An aspartate on a β-strand, close to a patch of hydrophobic side chains, marked this site on the sulfur carrier protein ThiS from Rheinheimera. The binder was an antibody Fv, numbered here sequentially along each chain. All structures were predicted, and every effect on binding was judged from a model of the interface, not measured.

Target sequence: MSEKIDIYLNGDRLQVAVGIDLQQLQQQFAADQQVAIALNTEIMPRRCWPERVLQARDQVLIFNLVAGG

Starting Fv: VH: QVQLVQSGGGVVQPRRSLRLSCAASGFTFNLMRMHWVRQAPGKGLEWVAVISGVRGDTYYADSVKGRFTVSRDNSKNTLYLQMNSLRAEDTSVYYCARVEPLNIGPGELVQVLDTWGQGTLVTVSS VL: QPVLTQPPSASGSPGQRVTISCSGSSSNFGRTDVNWYQQLPGTAPKLLIYSNNNRPSGVPDRFSGSKSGTSASLAISGLQSEDEAVYYCAADDESSDYIVVFGGGTKLTVL

This is the structural model for those sequences.
Amino acid sequence: MSEKIDIYLNGDRLQVAVGIDLQQLQQQFAADQQVAIALNTEIMPRRCWPERVLQARDQVLIFNLVAGG
Amino acid sequence: QVQLVQSGGGVVQPRRSLRLSCAASGFTFNLMRMHWVRQAPGKGLEWVAVISGVRGDTYYADSVKGRFTVSRDNSKNTLYLQMNSLRAEDTSVYYCARVEPLNIGPGELVQVLDTWGQGTLVTVSS
Amino acid sequence: QPVLTQPPSASGSPGQRVTISCSGSSSNFGRTDVNWYQQLPGTAPKLLIYSNNNRPSGVPDRFSGSKSGTSASLAISGLQSEDEAVYYCAADDESSDYIVVFGGGTKLTVL
């Protein structure tokens, strides 16, 4: 049995596997979308996503990068 | 640009049903929390319902529980409010609204209810 | 469920400063962020102030918000005739951040 932690994604509490990083989360929930990610209110650059391992109670926002307008 | 365009209102008799639509454009609809808020003529704003983007969880005001159902169709970027067993006191302008990340400092964001549709009048009259 | 209380009306003369209060009935109100909405006649509400004291892009700096203890305030300085509108405070319900509670609204008249 894999161990799980609770995080918050766009305000929804989710169970995810221990050791998941932001890139894996983005691939699971927003694959093929151009998005930005904030972790605990801080914008996380794309280059940092595979290095940031999530912890219990992390607050993640994934939201649309609006082109133009 | 971000837009919420509403449709589906009208005049209906009590105990009948209507479905309101809120078509979204200019953002990634499937991840965003969406609300319905109504305003009876001459009255203030009353929160009605919410649907989350990720889990699809729904919550309702006590005044509409069991009669109204919020749903979304992500393939059509459209939010719906199904209103059953309508009563005269449901007469209102109904607004859809979106939660969007907004800055509170350099590189810091919070989710805030920010973008509203134009409103759709529902009149329940015998 | 928390109740947000606003005065039903307010008024001021052009150029003056007006404040509109919003108080919460919940003991948790001191930790609750307050947002403010402006509703001009015949239009949808518009976000005016968020997270107590932040202005969205396009909102003039004569609008400001503050929060202290059990009360939040919207201040409008340099009052103009186009500020005549209904102003609503809003906050998340103390039981769930999915649920939004609105104040009853304050109708501002510019004399």

At the start, the aspartate, target Asp12, met heavy-chain CDR-H2 and light-chain CDR-L3, while CDR-H1 and CDR-H3 lay against target Phe63 and its neighbors.

## Design 1: heavy-chain S52K

Ser52 in CDR-H2 hydrogen-bonded to target Asp12. With lysine there, predicted binding was weaker, and the starting Fv remained the running best. The model could not place the complex confidently. Although lysine complements the aspartate's charge, it may have been too long for this spot.

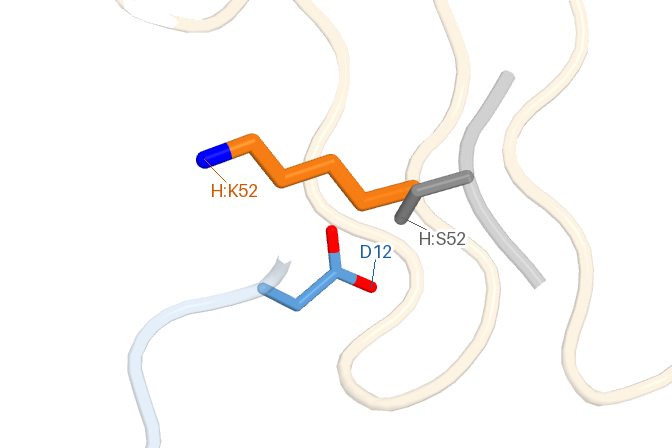
Heavy-chain S52K beside target Asp12, with the old side chain gray, the new one orange and target residues blue. Only one of the repeated predictions is pictured each time, with dashes for its possible hydrogen bonds; the text follows the consensus of the predictions, so the two can differ.

## Design 2: heavy-chain E108Q

Glu108 in CDR-H3 only grazed target Thr41. The calculation favored glutamine, and this became the running best. Gln108 lightly touched target Thr41 and Glu42, so removing a negative charge near Glu42 plausibly eased repulsion. CDR-H1 contacts also shifted, with heavy-chain Phe29 settling against target Ala30, Ile62 and Asn64.

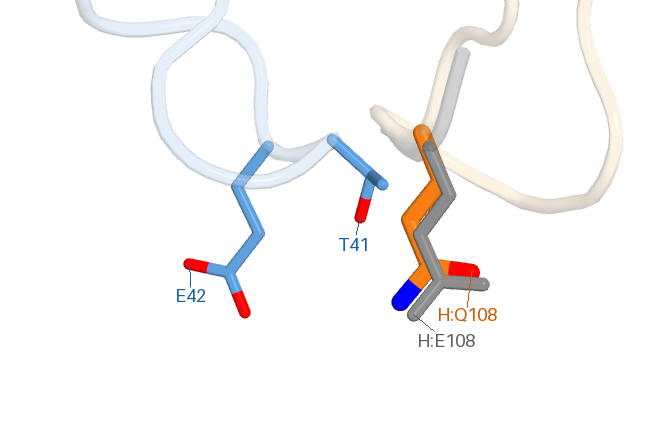
Heavy-chain E108Q near target Thr41 and Glu42.

## Design 3: heavy-chain L31H+R33Y

In CDR-H1, the backbone of Leu31 hydrogen-bonded to target Asn10, and Arg33 brushed target Gly11 and Asp12. Predicted affinity was far lower, and the pair was dropped. No reliable pose emerged, and the mutations' separate effects could not be told apart.

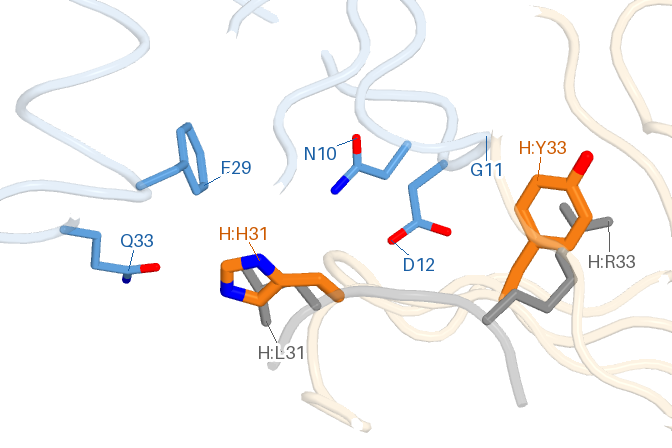
Heavy-chain L31H+R33Y with target Asn10, Gly11, Asp12, Phe29 and Gln33.

## Design 4: heavy-chain V54K

Val54 in CDR-H2 rested against target Leu9, Asp12, Leu14 and Phe29, and its backbone hydrogen-bonded to Asp12. By the model, the lysine design was much less likely to bind, so valine stayed. The pose was uncertain, but a long, charged side chain probably suited this largely hydrophobic patch poorly.

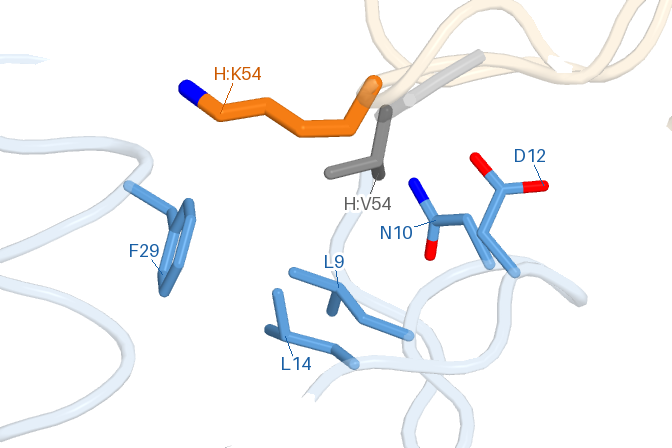
Heavy-chain V54K among target Leu9, Asp12, Leu14 and Phe29.

## Design 5: heavy-chain P101V

Pro101 in CDR-H3 lay against target Phe63. Valine was disfavored by the calculation and was not kept. It touched both target Leu61 and Phe63, while heavy-chain Phe29 lost its packing on target Ala30, Ile62 and Asn64. Proline's rigidity may have helped shape the loop.

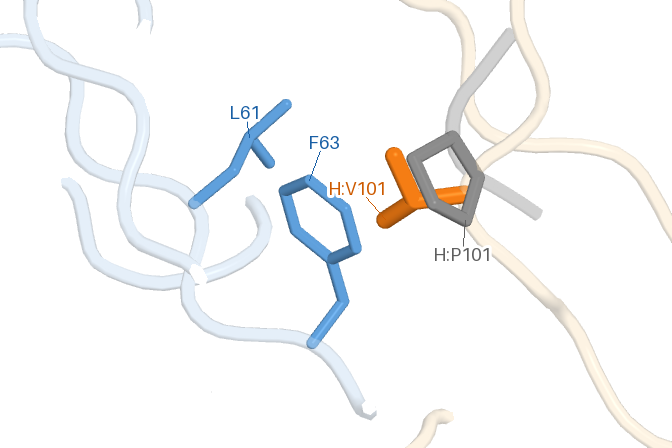
Heavy-chain P101V against target Leu61 and Phe63.

## Design 6: heavy-chain F29N+R55T

Phe29 in CDR-H1 spread across target Ala30, Gln33, Val35 and Ile62 through Asn64. Arg55 in CDR-H2 touched target Asp12 and Leu14, with a backbone hydrogen bond to Asp12. Predicted binding was stronger, making this the running best.

Asn29 hydrogen-bonded to the backbone of target Asn64, and Thr55 to Asp12. Heavy-chain Arg33 now bonded to the backbone of target Asn10 and formed a salt bridge with Asp12. The smaller side chains may have let the loops seat differently, though neither mutation was tested alone.

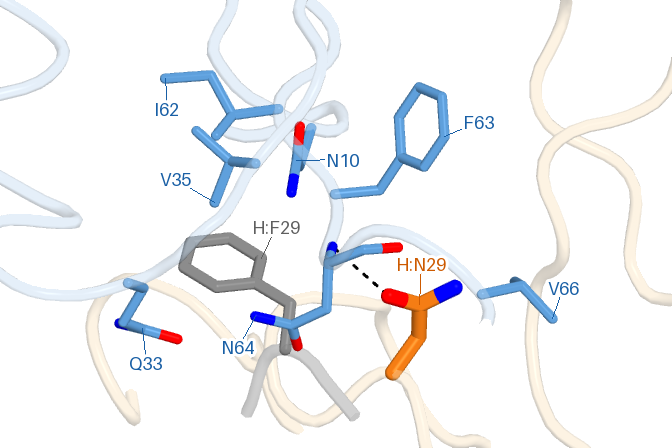
Heavy-chain F29N near target Gln33, Val35, Ile62, Phe63 and Asn64.

## Design 7: heavy-chain R33Y+P101V

Arg33 held target Asp12 and the backbone of Asn10 and Gly11, while Pro101 sat on target Phe63. The calculation strongly disfavored the pair, and the running best stood. Val101 still touched Phe63, and Tyr33 hydrogen-bonded to Asp12, but the salt bridge was gone. So was a backbone bond between heavy-chain Gly107 and target Ile43. Either loss could have contributed.

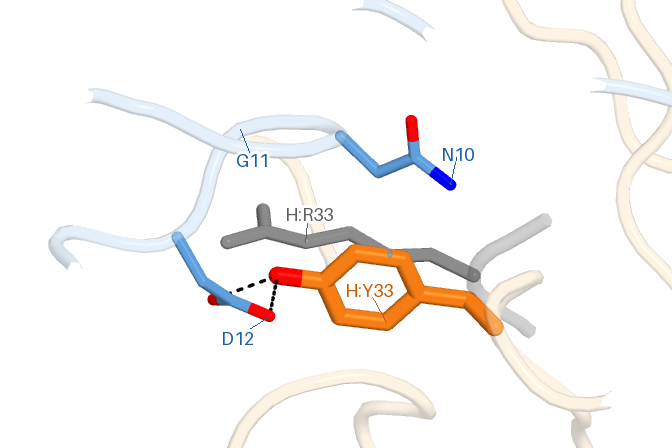
Heavy-chain R33Y beside target Asn10, Gly11 and Asp12.

## Design 8: heavy-chain L109Y + light-chain Y98K

Heavy-chain Leu109 in CDR-H3 covered target Ile43 and Phe63 and made a backbone-to-backbone hydrogen bond with target Thr41. Light-chain Tyr98 in CDR-L3 leaned on target Asp12. Predicted affinity was higher, and both mutations entered the running best.

Tyr109 kept leucine's contacts, while Lys98 made no lasting contact. The ring may have covered the hydrophobic patch better, or the lysine may have added favorable charge near Asp12. The contacts did not settle which.

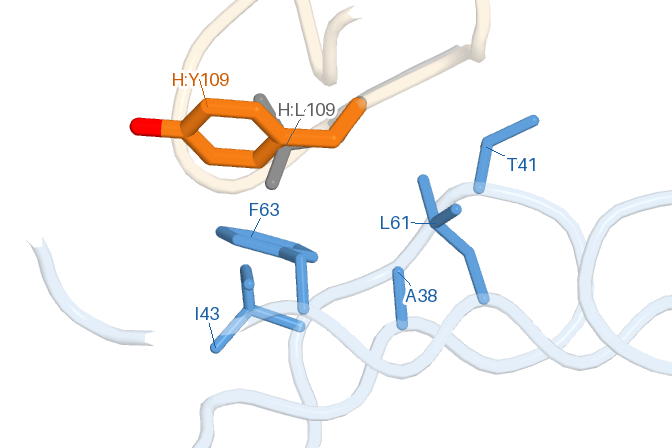
Heavy-chain L109Y near target Thr41, Ile43 and Phe63.

## Design 9: heavy-chain P101V+Y109A

Pro101 and Tyr109 both touched target Phe63, and Tyr109 also covered target Ile43. This design was less likely to bind, by the model, and was set aside. Val101 reached target Leu61 and Phe63. Ala109 kept Ile43 and the backbone bond to target Thr41 but lost Phe63. That loss may have mattered, although P101V had already been disfavored alone.

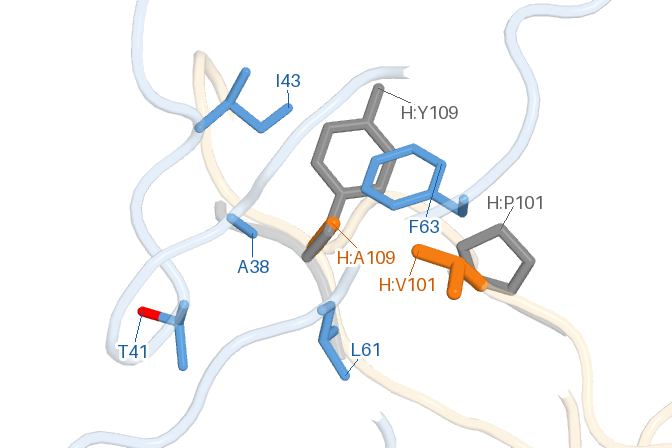
Heavy-chain P101V+Y109A with target Thr41, Ile43, Leu61 and Phe63.

## Design 10: heavy-chain M32Y

Met32 in CDR-H1 rested on target Leu61. Tyrosine gave much weaker predicted binding and was not carried forward. It left Leu61 for target Phe63 and Asn64, hydrogen-bonding to the latter. Meanwhile, heavy-chain Arg33 stopped packing on target Gly11, and heavy-chain Val54 and Gln111 on target Asn10. The bulky ring may have bought its new contacts by displacing its neighbors.

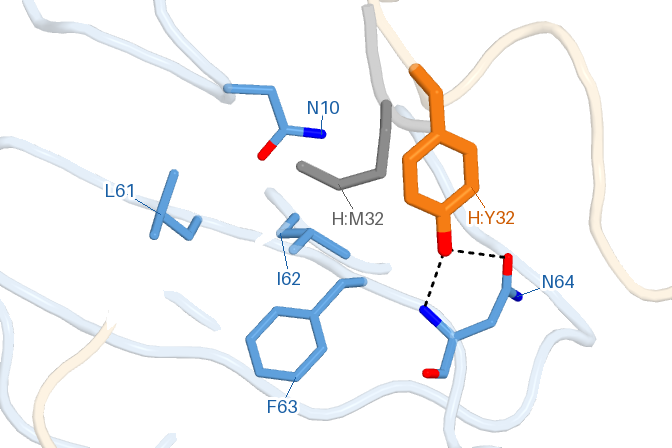
Heavy-chain M32Y near target Leu61, Phe63 and Asn64.

## Design 11: heavy-chain R33Y

Arg33 formed a salt bridge with target Asp12 and both touched and hydrogen-bonded to target Gly11. With this mutation alone, predicted affinity fell sharply, so arginine stayed. Tyr33 hydrogen-bonded to Asp12 but lost Gly11. A neutral ring apparently could not replace a charged group that gripped both carboxylate and backbone.

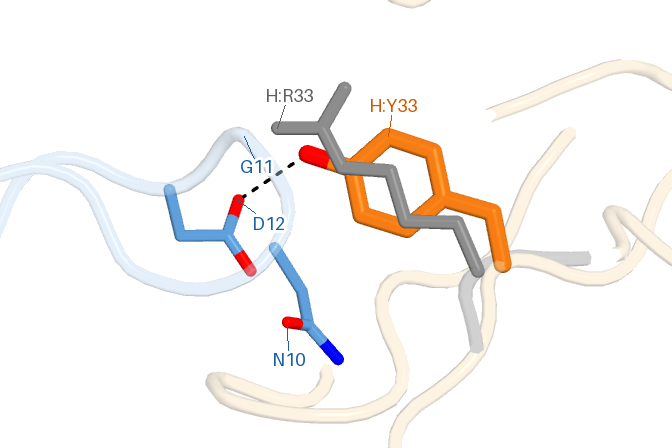
Heavy-chain R33Y next to target Asn10, Gly11 and Asp12.

## Design 12: heavy-chain M32Y+P101V

Met32 lay on target Leu61, and Pro101 on target Phe63. The combination was heavily disfavored by the calculation and discarded. Val101 retained Phe63, Tyr32 again moved to Phe63 and Asn64, and heavy-chain Arg33 lost its hold on target Gly11. The resemblance to design 10 suggested that M32Y accounted for much of the drop.

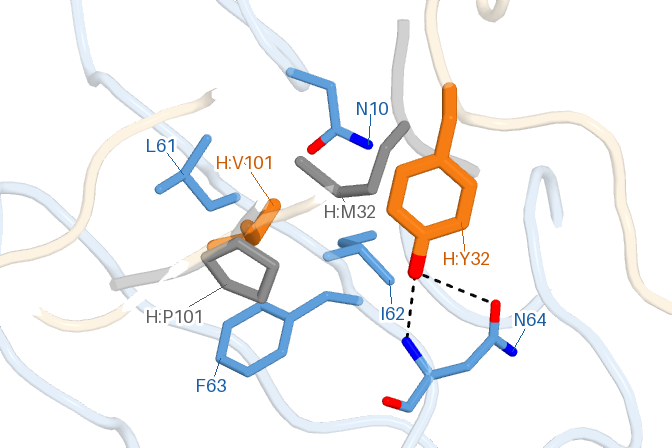
Heavy-chain M32Y+P101V with target Asn10, Leu61, Phe63 and Asn64.

## Design 13: heavy-chain L113I

Leu113 in CDR-H3 had no persistent contact with the target. Predicted binding weakened with isoleucine, leaving the running best unchanged. Ile113 made no steady contact either, so the interface offered no explanation.

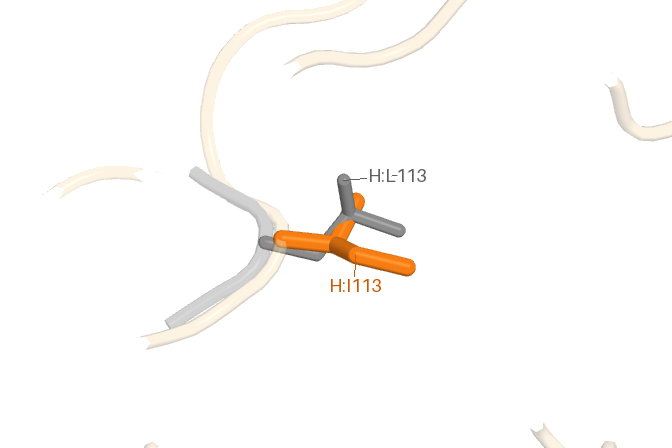
Heavy-chain L113I, with no target residue close enough to draw.

## Design 14: heavy-chain P101V + light-chain D97S

Heavy-chain Pro101 touched target Phe63, and light-chain Asp97 in CDR-L3 skimmed target Tyr8, Gly11 and Arg13. The model found this design less likely to bind, and neither mutation was kept. Ser97 hydrogen-bonded to the Gly11 backbone, and Val101 met target Leu61 and Phe63. P101V could have explained the result, so the effect of D97S remained unclear.

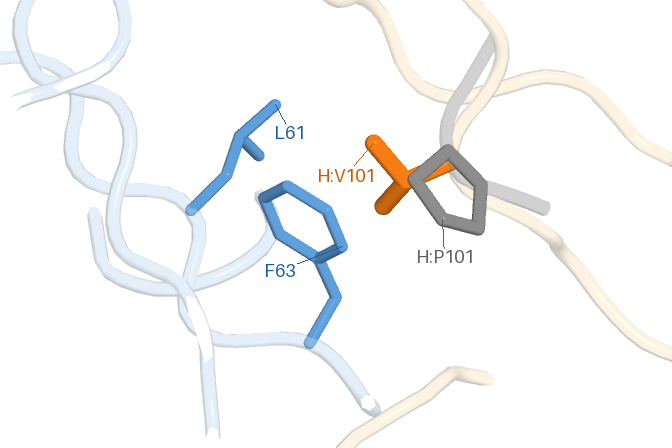
Heavy-chain P101V beside target Leu61 and Phe63.

## Design 15: heavy-chain R33Y+P101V

This pair was now applied to the running best from design 8, where Arg33 engaged target Gly11 and Asp12, and Pro101 target Phe63. Predicted affinity was far lower, and the pair was rejected. Val101 touched target Leu61 and Phe63, and Tyr33 bonded to Asp12 without a salt bridge. Given design 11, losing arginine was probably the main cost.

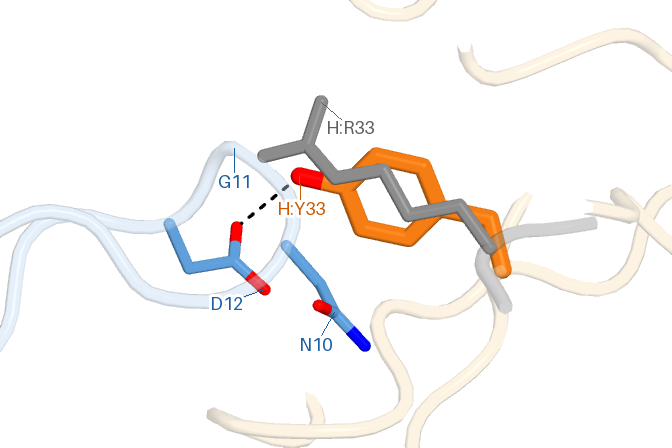
Heavy-chain R33Y with target Asn10, Gly11 and Asp12.

## What the predictions favored

Design 8 was the overall best, with a confidently modelled interface and much stronger predicted binding than the start. It carried heavy-chain F29N+R55T+E108Q+L109Y and light-chain Y98K.

Final Fv: VH: QVQLVQSGGGVVQPRRSLRLSCAASGFTNNLMRMHWVRQAPGKGLEWVAVISGVTGDTYYADSVKGRFTVSRDNSKNTLYLQMNSLRAEDTSVYYCARVEPLNIGPGQYVQVLDTWGQGTLVTVSS VL: QPVLTQPPSASGSPGQRVTISCSGSSSNFGRTDVNWYQQLPGTAPKLLIYSNNNRPSGVPDRFSGSKSGTSASLAISGLQSEDEAVYYCAADDESSDKIVVFGGGTKLTVL

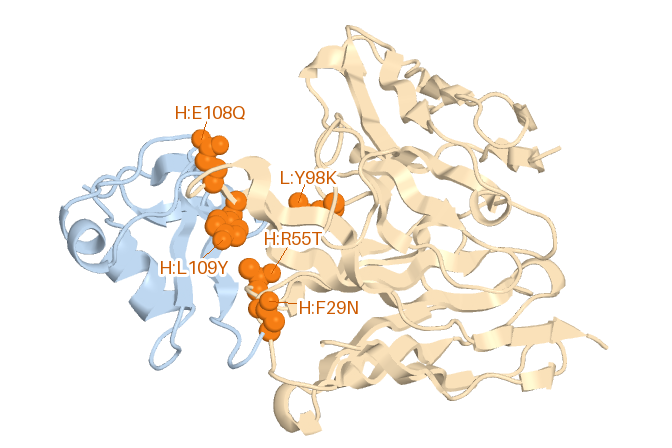
The final complex, with the target pale blue, the binder pale orange and side chains that differ from the start as orange spheres.

At target Asp12, the predictions favored a salt bridge from heavy-chain Arg33 and a hydrogen bond from the small heavy-chain Ser52. The neighboring patch of target Leu9 and Phe29 suited the compact, nonpolar heavy-chain Val54.

Target Ile43, Leu61 and Phe63 were best met by hydrophobic side chains: heavy-chain Met32, Pro101 and Tyr109, the last adopted only within a pair. The backbones of heavy-chain Gly107 and Tyr109 bonded to target Ile43 and Thr41. Beside target Glu42, a neutral amide was preferred to an acid, and heavy-chain Gln108 hydrogen-bonded to it in the final model.

The calculation argued against heavy-chain tyrosine at 32 or 33, lysine at 52 or 54, valine at 101 and isoleucine at 113, even where the replacement made new contacts.